# Side-chain replacements in a minibinder against an archaeal rhodanese-like protein

This site on an archaeal rhodanese-like domain-containing protein mixes nonpolar side chains with charges of both signs. A binder must cover the oily surface while accommodating the charged groups beside it. All structures and outcomes here come from computational predictions assessed at the interface, not from measurements.

Target sequence: MTSFPIITAEELRGRLYSRQNILILDTNEKEYYDNGHIPGAKHLPYQGMVMELRKMNIPKNMEVITYCKNSMCTACHIAAEKLKILGYTNIKILVEGTDGWAKAGFRLEK

Starting binder: DDEEIERKFRELVKDFVKYFLDKGNEKGKDKIMSYYKKLPKGFTLEDLEEYDEKLDNAIKDALNQ

Co-folded model of the target and the binder:
């Protein structure tokens, strides 16, 4: 499996604060997403992702960040692999997930 | 192009075979490999949604090994 660059919660927050043009993908189950997600994140689990990405018409060079719950979950890594095969070139993973985001003191959106 | 779609999808499945092999998950690797061998020739864009869903189920099963 390909290794992807890691982004920290503080780095991601900096991107949000400066309003950078990024795509944040919450790869958790819908219930988890609805209970709290990183501000601006879209719900896109790896299941069915290929068809959903085609509908979204995202530029292949856009910075895309995937995350799930914490460093023990694999969903965001699977999503990143699918993105890579589909031709996306700027993929990062927030490995600490929503748990790490909250632990850093940052608000989750509903 | 149907040939390009089939090629990309087959590469995606191969990457998951490698993933489970690298993790030492032989049952998971075997599950994905079995799925790979069953992929039809002449895979079309209309097939993509069905077979991506089937791949997702195979991955879910492999992760539960």
């Amino acid at each position: 499996m390909t290794s992807f660059p890691i982004i920290t919660a503080e780095e991601l927050r900096g991107r949000l604060y400066s309003r950078q043009n990024i795509l944040i993908l919450d790869t958790n189950e819908k219930e988890y997403y609805d209970n709290g997600h990183i501000p601006g994140a879209k719900h896109l689990p790896y299941q069915g992702m290929v068809m959903e990405l085609r509908k979204m018409n995202i530029p292949k060079n856009m910075e895309v960040i995937t995350y799930c719950k914490n460093s023990m979950c694999t969903a965001c890594h699977i999503a990143a692999e699918k993105l890579k095969i589909l031709g996306y070139t700027n993929i990062k993973i927030l490995v600490e997930g929503t748990d790490g985001w909250a632990k850093a003191g940052f608000r989750l959106e509903k | 192009d149907d040939e390009e779609i089939e090629r990309k999808f087959r590469e995606l499945v191969k990457d998951f075979v490698k993933y489970f092999l690298d993790k030492g998950n032989e049952k998971g690797k075997d599950k994905i490999m079995s799925y790979y061998k069953k992929l039809p020739k002449g895979f079309t864009l209309e097939d993509l949604e069905e077979y991506d869903e089937k791949l997702d189920n195979a991955i879910k099963d492999a992760l539960n090994q």

The binder meets the target through its first and third helices. Each variant is made from, and compared with, the best design so far, initially the starting binder. Replacements always refer to the binder.

(1) The variant with L12E, Y19I and D56S ranks lower. Originally, Leu12 rests on target Lys82 and Ile85, Tyr19 on target Met1, and Asp56 pairs with target Lys82 while hydrogen-bonding to the target backbone at Gly48. Charging a nonpolar position and removing a salt-bridge partner could both be costly, but the variant has no reliable pose to show this.

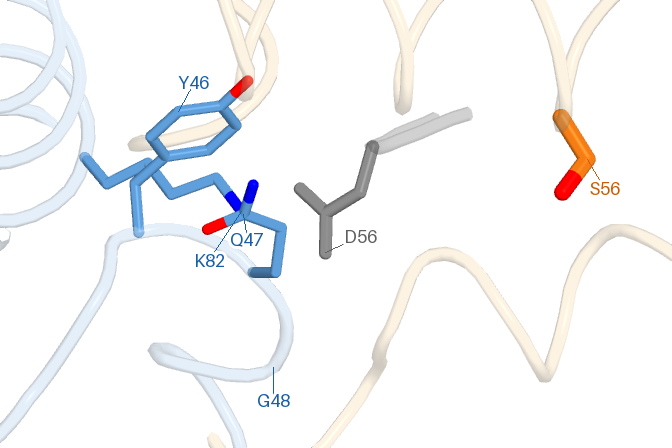
D56S near target Gln47, Gly48 and Lys82, with the variant overlaid on the earlier pose (old side chain gray, new orange, target residues blue). These views use one predicted model apiece and draw its polar contacts as dashes; a bond that most other predictions lack is treated as absent in the text.

(2) K8N with L63F is predicted to boost binding, and this becomes the best design so far. Position 8 only grazes target Ile85 before and after. Leu63 brushes target Tyr46, Thr74 and Ile78, and Phe63 only Tyr46. These marginal contacts explain little, although a new salt bridge between binder Glu46 and target Arg54 may contribute.

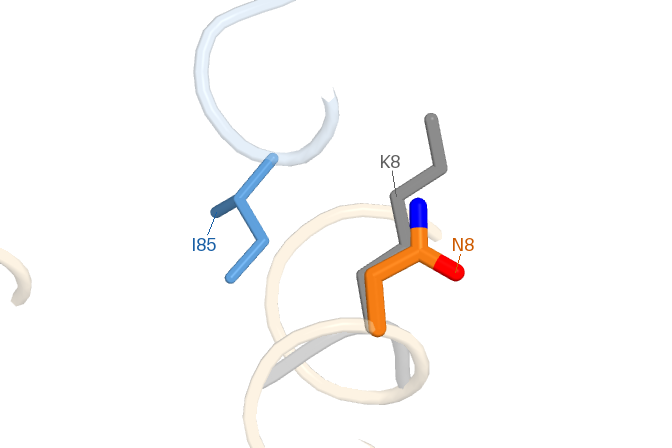
K8N near target Ile85, with the old binder overlaid on the new pose.

(3) Combining I5L, N8E and L12M gives what is expected to be a weaker binder. Ile5 and Asn8 only skim target Ile85, whereas Leu12 lies against target Glu81, Lys82 and Ile85. A flexible methionine might fill that space less well, but the variant's placement is too uncertain to tell.

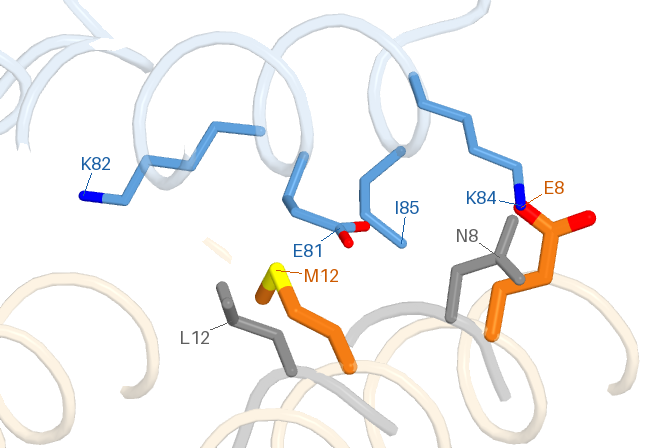
L12M and N8E near target Glu81, Lys82, Lys84 and Ile85.

(4) I5R, L12F and D15Q together rank far higher and are carried forward. Arg5 lies against target Ile85, which Ile5 hardly reached, and Phe12 presents a broader ring to the residues Leu12 touched. Gln15 stays on target Met1 while removing a negative charge near target Glu81. Elsewhere, binder Leu45 settles on target Arg54 and Asp52 hydrogen-bonds to the target backbone at Val50, though Leu48 leaves target Ile85. Better packing and less repulsion are both plausible causes.

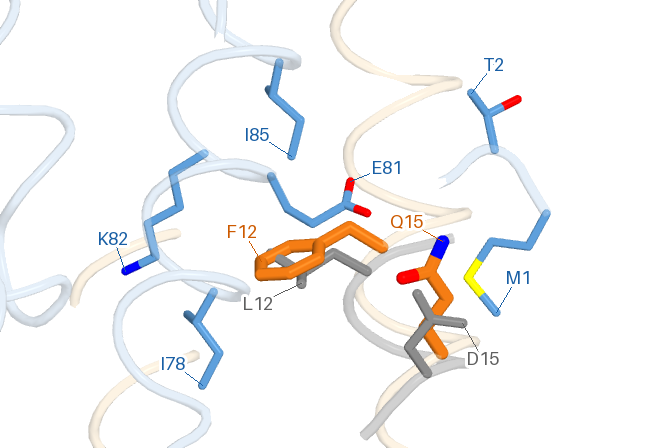
L12F and D15Q near target Met1, Glu81, Lys82 and Ile85.

(5) F12L with L45V is predicted to diminish binding. Leu12 keeps the ring's partners, target Glu81, Lys82 and Ile85, but offers less surface. The shorter Val45 only brushes target Arg54 and Leu86, where Leu45 rested on Arg54. Either reduction could matter.

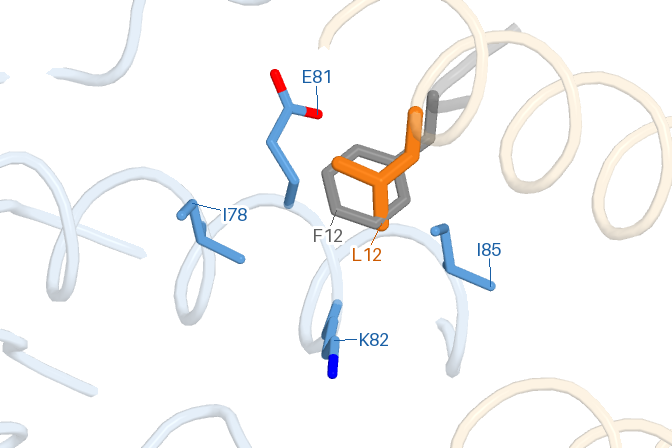
F12L near target Ile78, Glu81, Lys82 and Ile85.

(6) The variant carrying F12L and Q15D ranks far lower. Leu12 loses target Lys82, Asp15 again puts like charge beside target Glu81, and binder Asp52 loses its hydrogen bond to target Val50. Arg5 remains, so it apparently cannot sustain the gain of variant 4 alone.

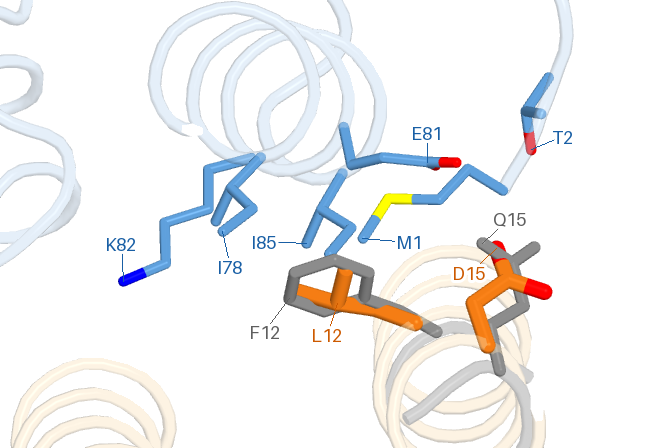
F12L and Q15D near target Met1, Glu81, Lys82 and Ile85.

(7) With R5T and E46L, the design is expected to be a much weaker binder. The short Thr5 scarcely reaches target Ile85, and binder Leu45 comes off target Arg54. Glu46 only grazes Arg54 in the best design so far, as does Leu46, but leucine may also forfeit a longer-range electrostatic attraction.

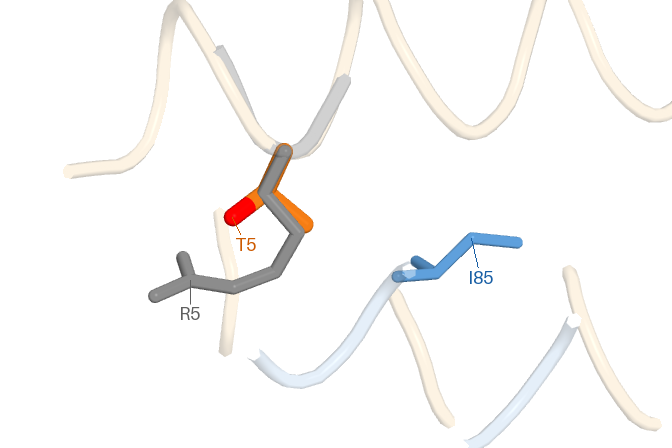
R5T near target Ile85.

(8) F9I plus L45V is predicted to diminish binding sharply. Both shrink side chains that lie against the target, Phe9 on Ile85 and Leu45 on Arg54. Lost nonpolar coverage is a possible cause, but no dependable pose emerges.

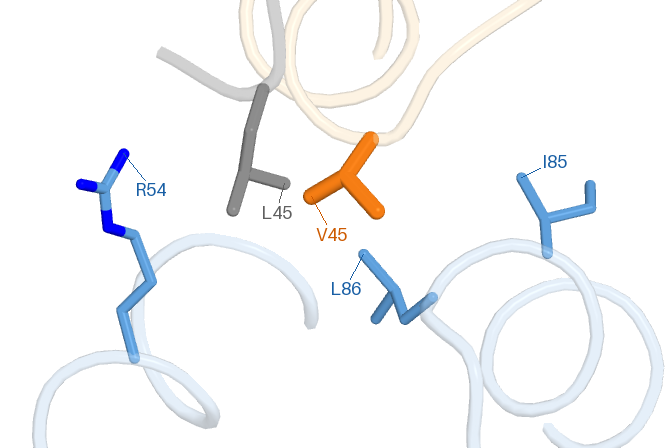
L45V near target Arg54, Ile85 and Leu86.

(9) Pairing R5L with F12L ranks far lower. Leu5 makes only glancing contact with target Ile85, and Leu12 gives up target Lys82. The recurring losses with F12L suggest that the ring matters, although this replacement is never made alone.

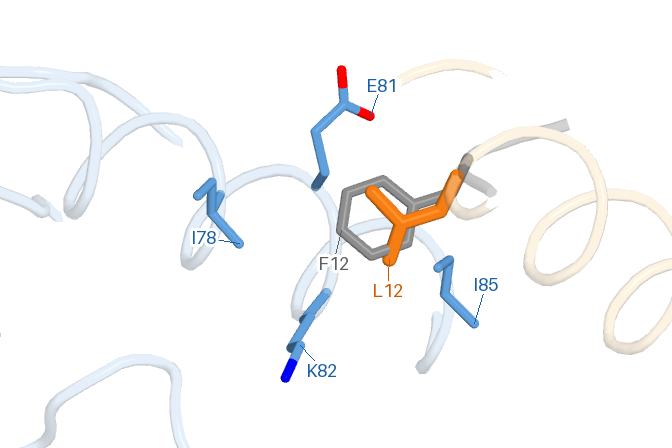
F12L near target Ile78, Glu81, Lys82 and Ile85.

(10) F12L, L48T and E49D yield what is expected to be a far weaker binder. Besides the Phe12 ring, they remove Leu48, which covers target Val50, and Glu49, which lies on target Met51 and forms a salt bridge with target Arg54. Threonine is more polar and aspartate has less reach, but the modelled pose is too uncertain to assign a cause.

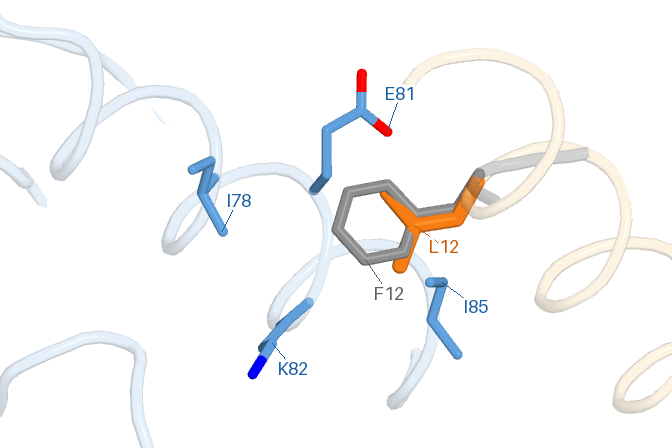
F12L near target Ile78, Glu81, Lys82 and Ile85, with the variant overlaid on the earlier pose.

(11) L45V with E46N ranks lower. Val45 maintains contact with target Arg54, and Asn46 hydrogen-bonds to this arginine, which Glu46 only grazed. The contacts do not explain the decline, though the lost negative charge may outweigh a neutral hydrogen bond.

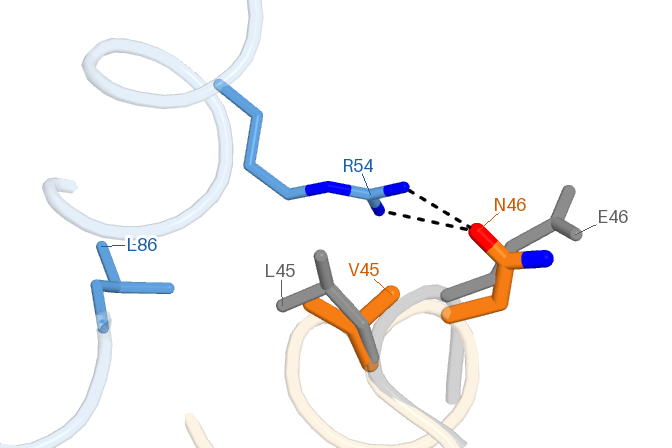
L45V and E46N near target Arg54 and Leu86.

(12) The variant with F16L and L45V is expected to be a stronger binder and becomes the best design so far. Val45 still rests on target Arg54, while Leu16 gives up the phenylalanine's contact with target Ile78 and just brushes target Met1. Binder Ile59 gains target Tyr46, and Phe12 leaves target Lys82 and now reaches Ile78. The smaller residue at 16 may let the helices settle differently, but neither replacement is isolated.

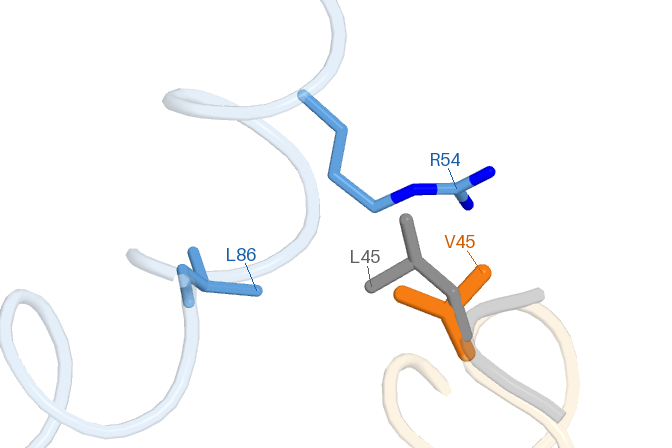
L45V near target Arg54 and Leu86.

(13) R5W, Q15Y and E49Q are predicted to diminish binding greatly. Trp5 lies on target Val50 and Leu86 instead of Ile85, which binder Phe9 also loses. Tyr15 adds contact with target Glu81, while Gln49 keeps target Met51 but lacks the salt bridge to target Arg54. The added aromatic surface apparently fails to compensate.

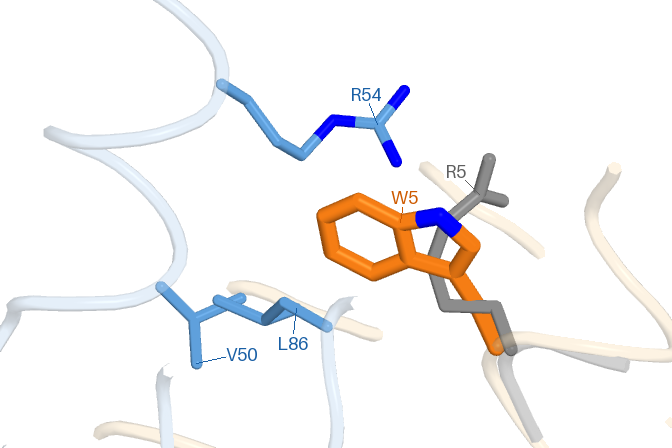
R5W near target Val50, Arg54 and Leu86, with the old binder overlaid on the new pose.

(14) R5I with D56N ranks lower. Ile5 only skims target Ile85. Asn56 touches target Tyr46 and Gln47, but trades the salt bridge to target Lys82 for a hydrogen bond and loses the backbone bond to target Gly48. Binder Asp52 also releases the target backbone at Val50. An amide seems a poorer fit for this polar network than a carboxylate.

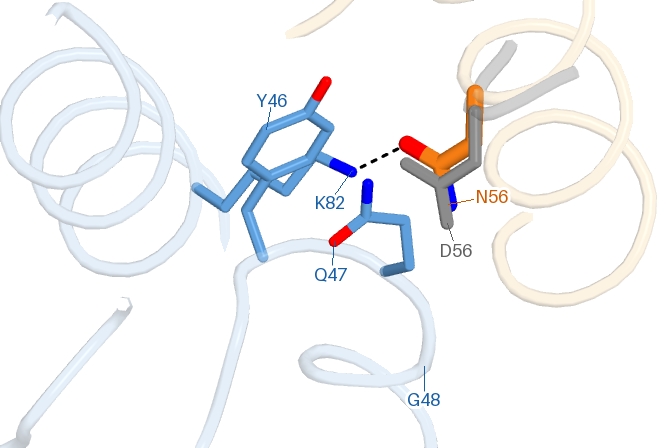
D56N near target Tyr46, Gln47, Gly48 and Lys82.

(15) A much weaker binder is expected from F12N and E46Q. A small polar group replaces the ring covering target Ile78, Glu81 and Ile85, and a neutral amide replaces Glu46, which now forms a salt bridge with target Arg54. Either could account for the result, as the variant has no trustworthy pose.

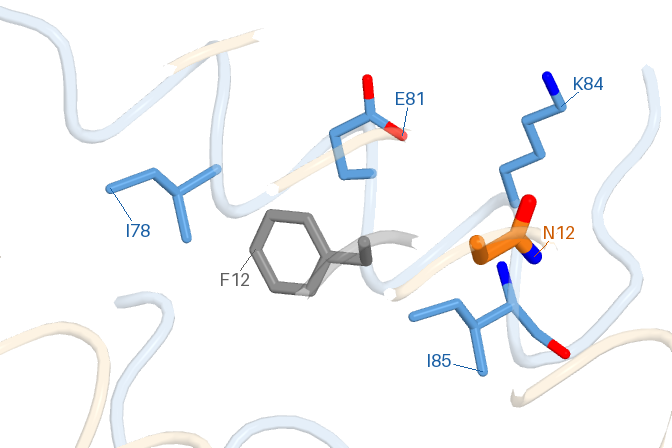
F12N near target Ile78, Glu81, Lys84 and Ile85.

(16) F12A with Y19F ranks far lower. Ala12 no longer reaches target Ile78, and Phe19 touches target Met1 and Thr74 but lacks the hydroxyl that hydrogen-bonded to Thr74. Binder Ile59 and Phe63 move onto Ile78, Gln15 shifts from Met1 to target Glu81, and Arg5 leaves target Ile85. This rearrangement appears not to make up for the missing ring and hydroxyl.

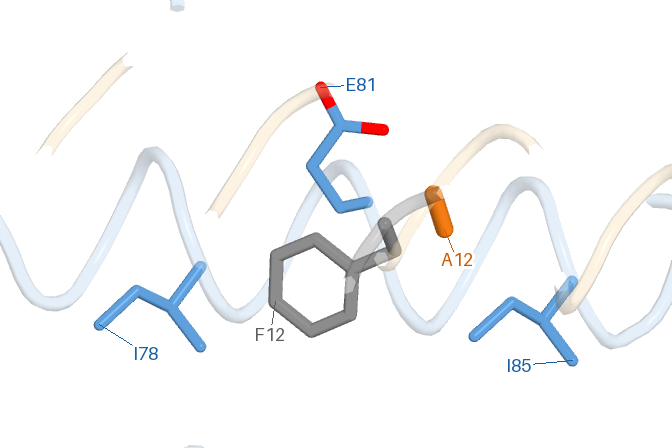
F12A near target Ile78, Glu81 and Ile85.

(17) R5I with V17I ranks about the same, and the best design so far is kept. Ile5 again only skims target Ile85, and position 17 has no consistent target contact with either side chain. Arg5 thus seems dispensable, which points to D56N as the likelier cause of the loss in variant 14.

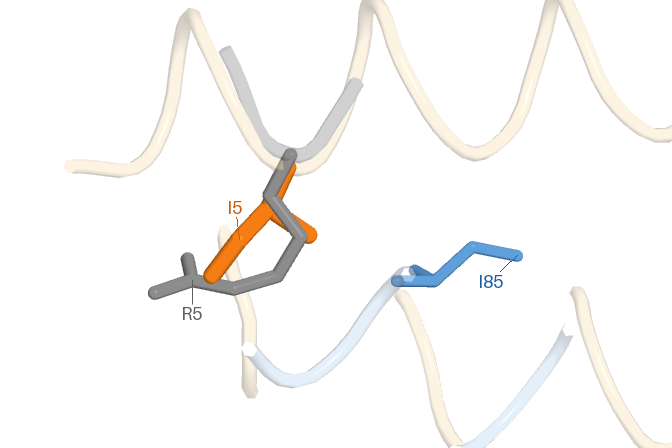
R5I near target Ile85.

(18) Together, R5K, E46I and D52H are predicted to diminish binding substantially. Lys5 and Ile46 make no lasting target contact, so the Glu46 salt bridge to target Arg54 disappears. His52 still touches target Val50 but loses both the backbone hydrogen bond there and the salt bridge to target Lys82. Binder Val45, Leu48 and Glu49 also lose packing, suggesting that this stretch of the third helix loosens, even as Ile59 and Phe63 gain target Ile78.

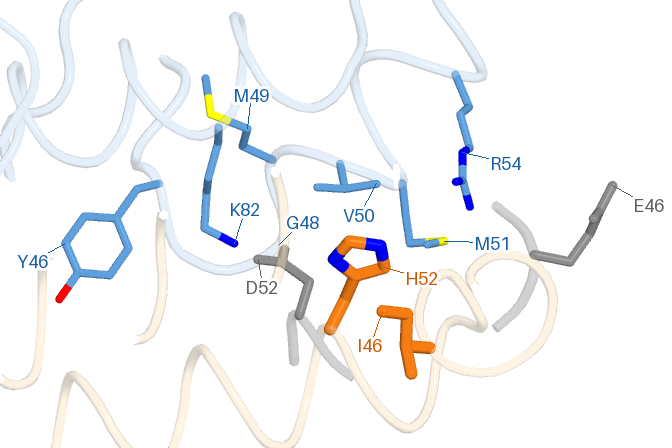
D52H and E46I near target Val50, Met51, Arg54 and Lys82.

The best design overall is variant 12, which carries I5R, K8N, L12F, D15Q, F16L, L45V and L63F. It ranks far higher than the starting binder, and its interface is predicted with confidence.

Final binder: DDEERERNFREFVKQLVKYFLDKGNEKGKDKIMSYYKKLPKGFTVEDLEEYDEKLDNAIKDAFNQ

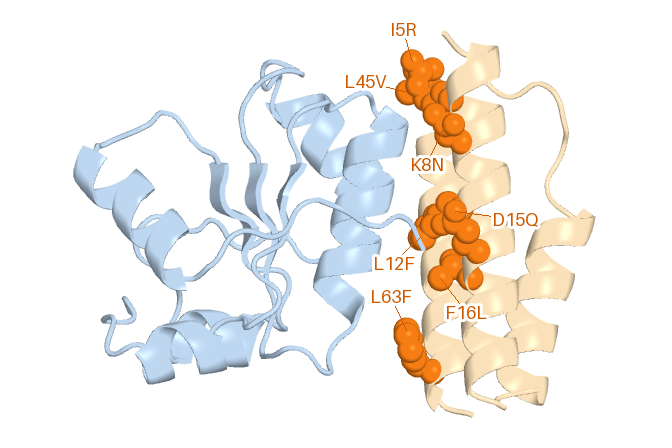
The final complex, with the target pale blue, the binder pale orange and side chains that differ from the start as orange spheres.

On the binder's first helix, the predictions favor phenylalanines at 9 and 12 over target Ile85, with Phe12 also covering Ile78 and Glu81. They favor neutral glutamine at 15 and a tyrosine at 19 that can hydrogen-bond to target Thr74, while position 5 accepts arginine or isoleucine. On the third helix, they favor acids: Glu46 and Glu49 for target Arg54, and Asp52 and Asp56 for target Lys82 and the backbone at Val50 and Gly48. Nonpolar Val45, Leu48 and Ile59 complete the interface against target Arg54, Val50 and Tyr46, respectively. Although every variant combines replacements, the pattern argues against a small or polar residue at 12, a negative charge near target Glu81, and neutralizing the acids that face the target's basic residues.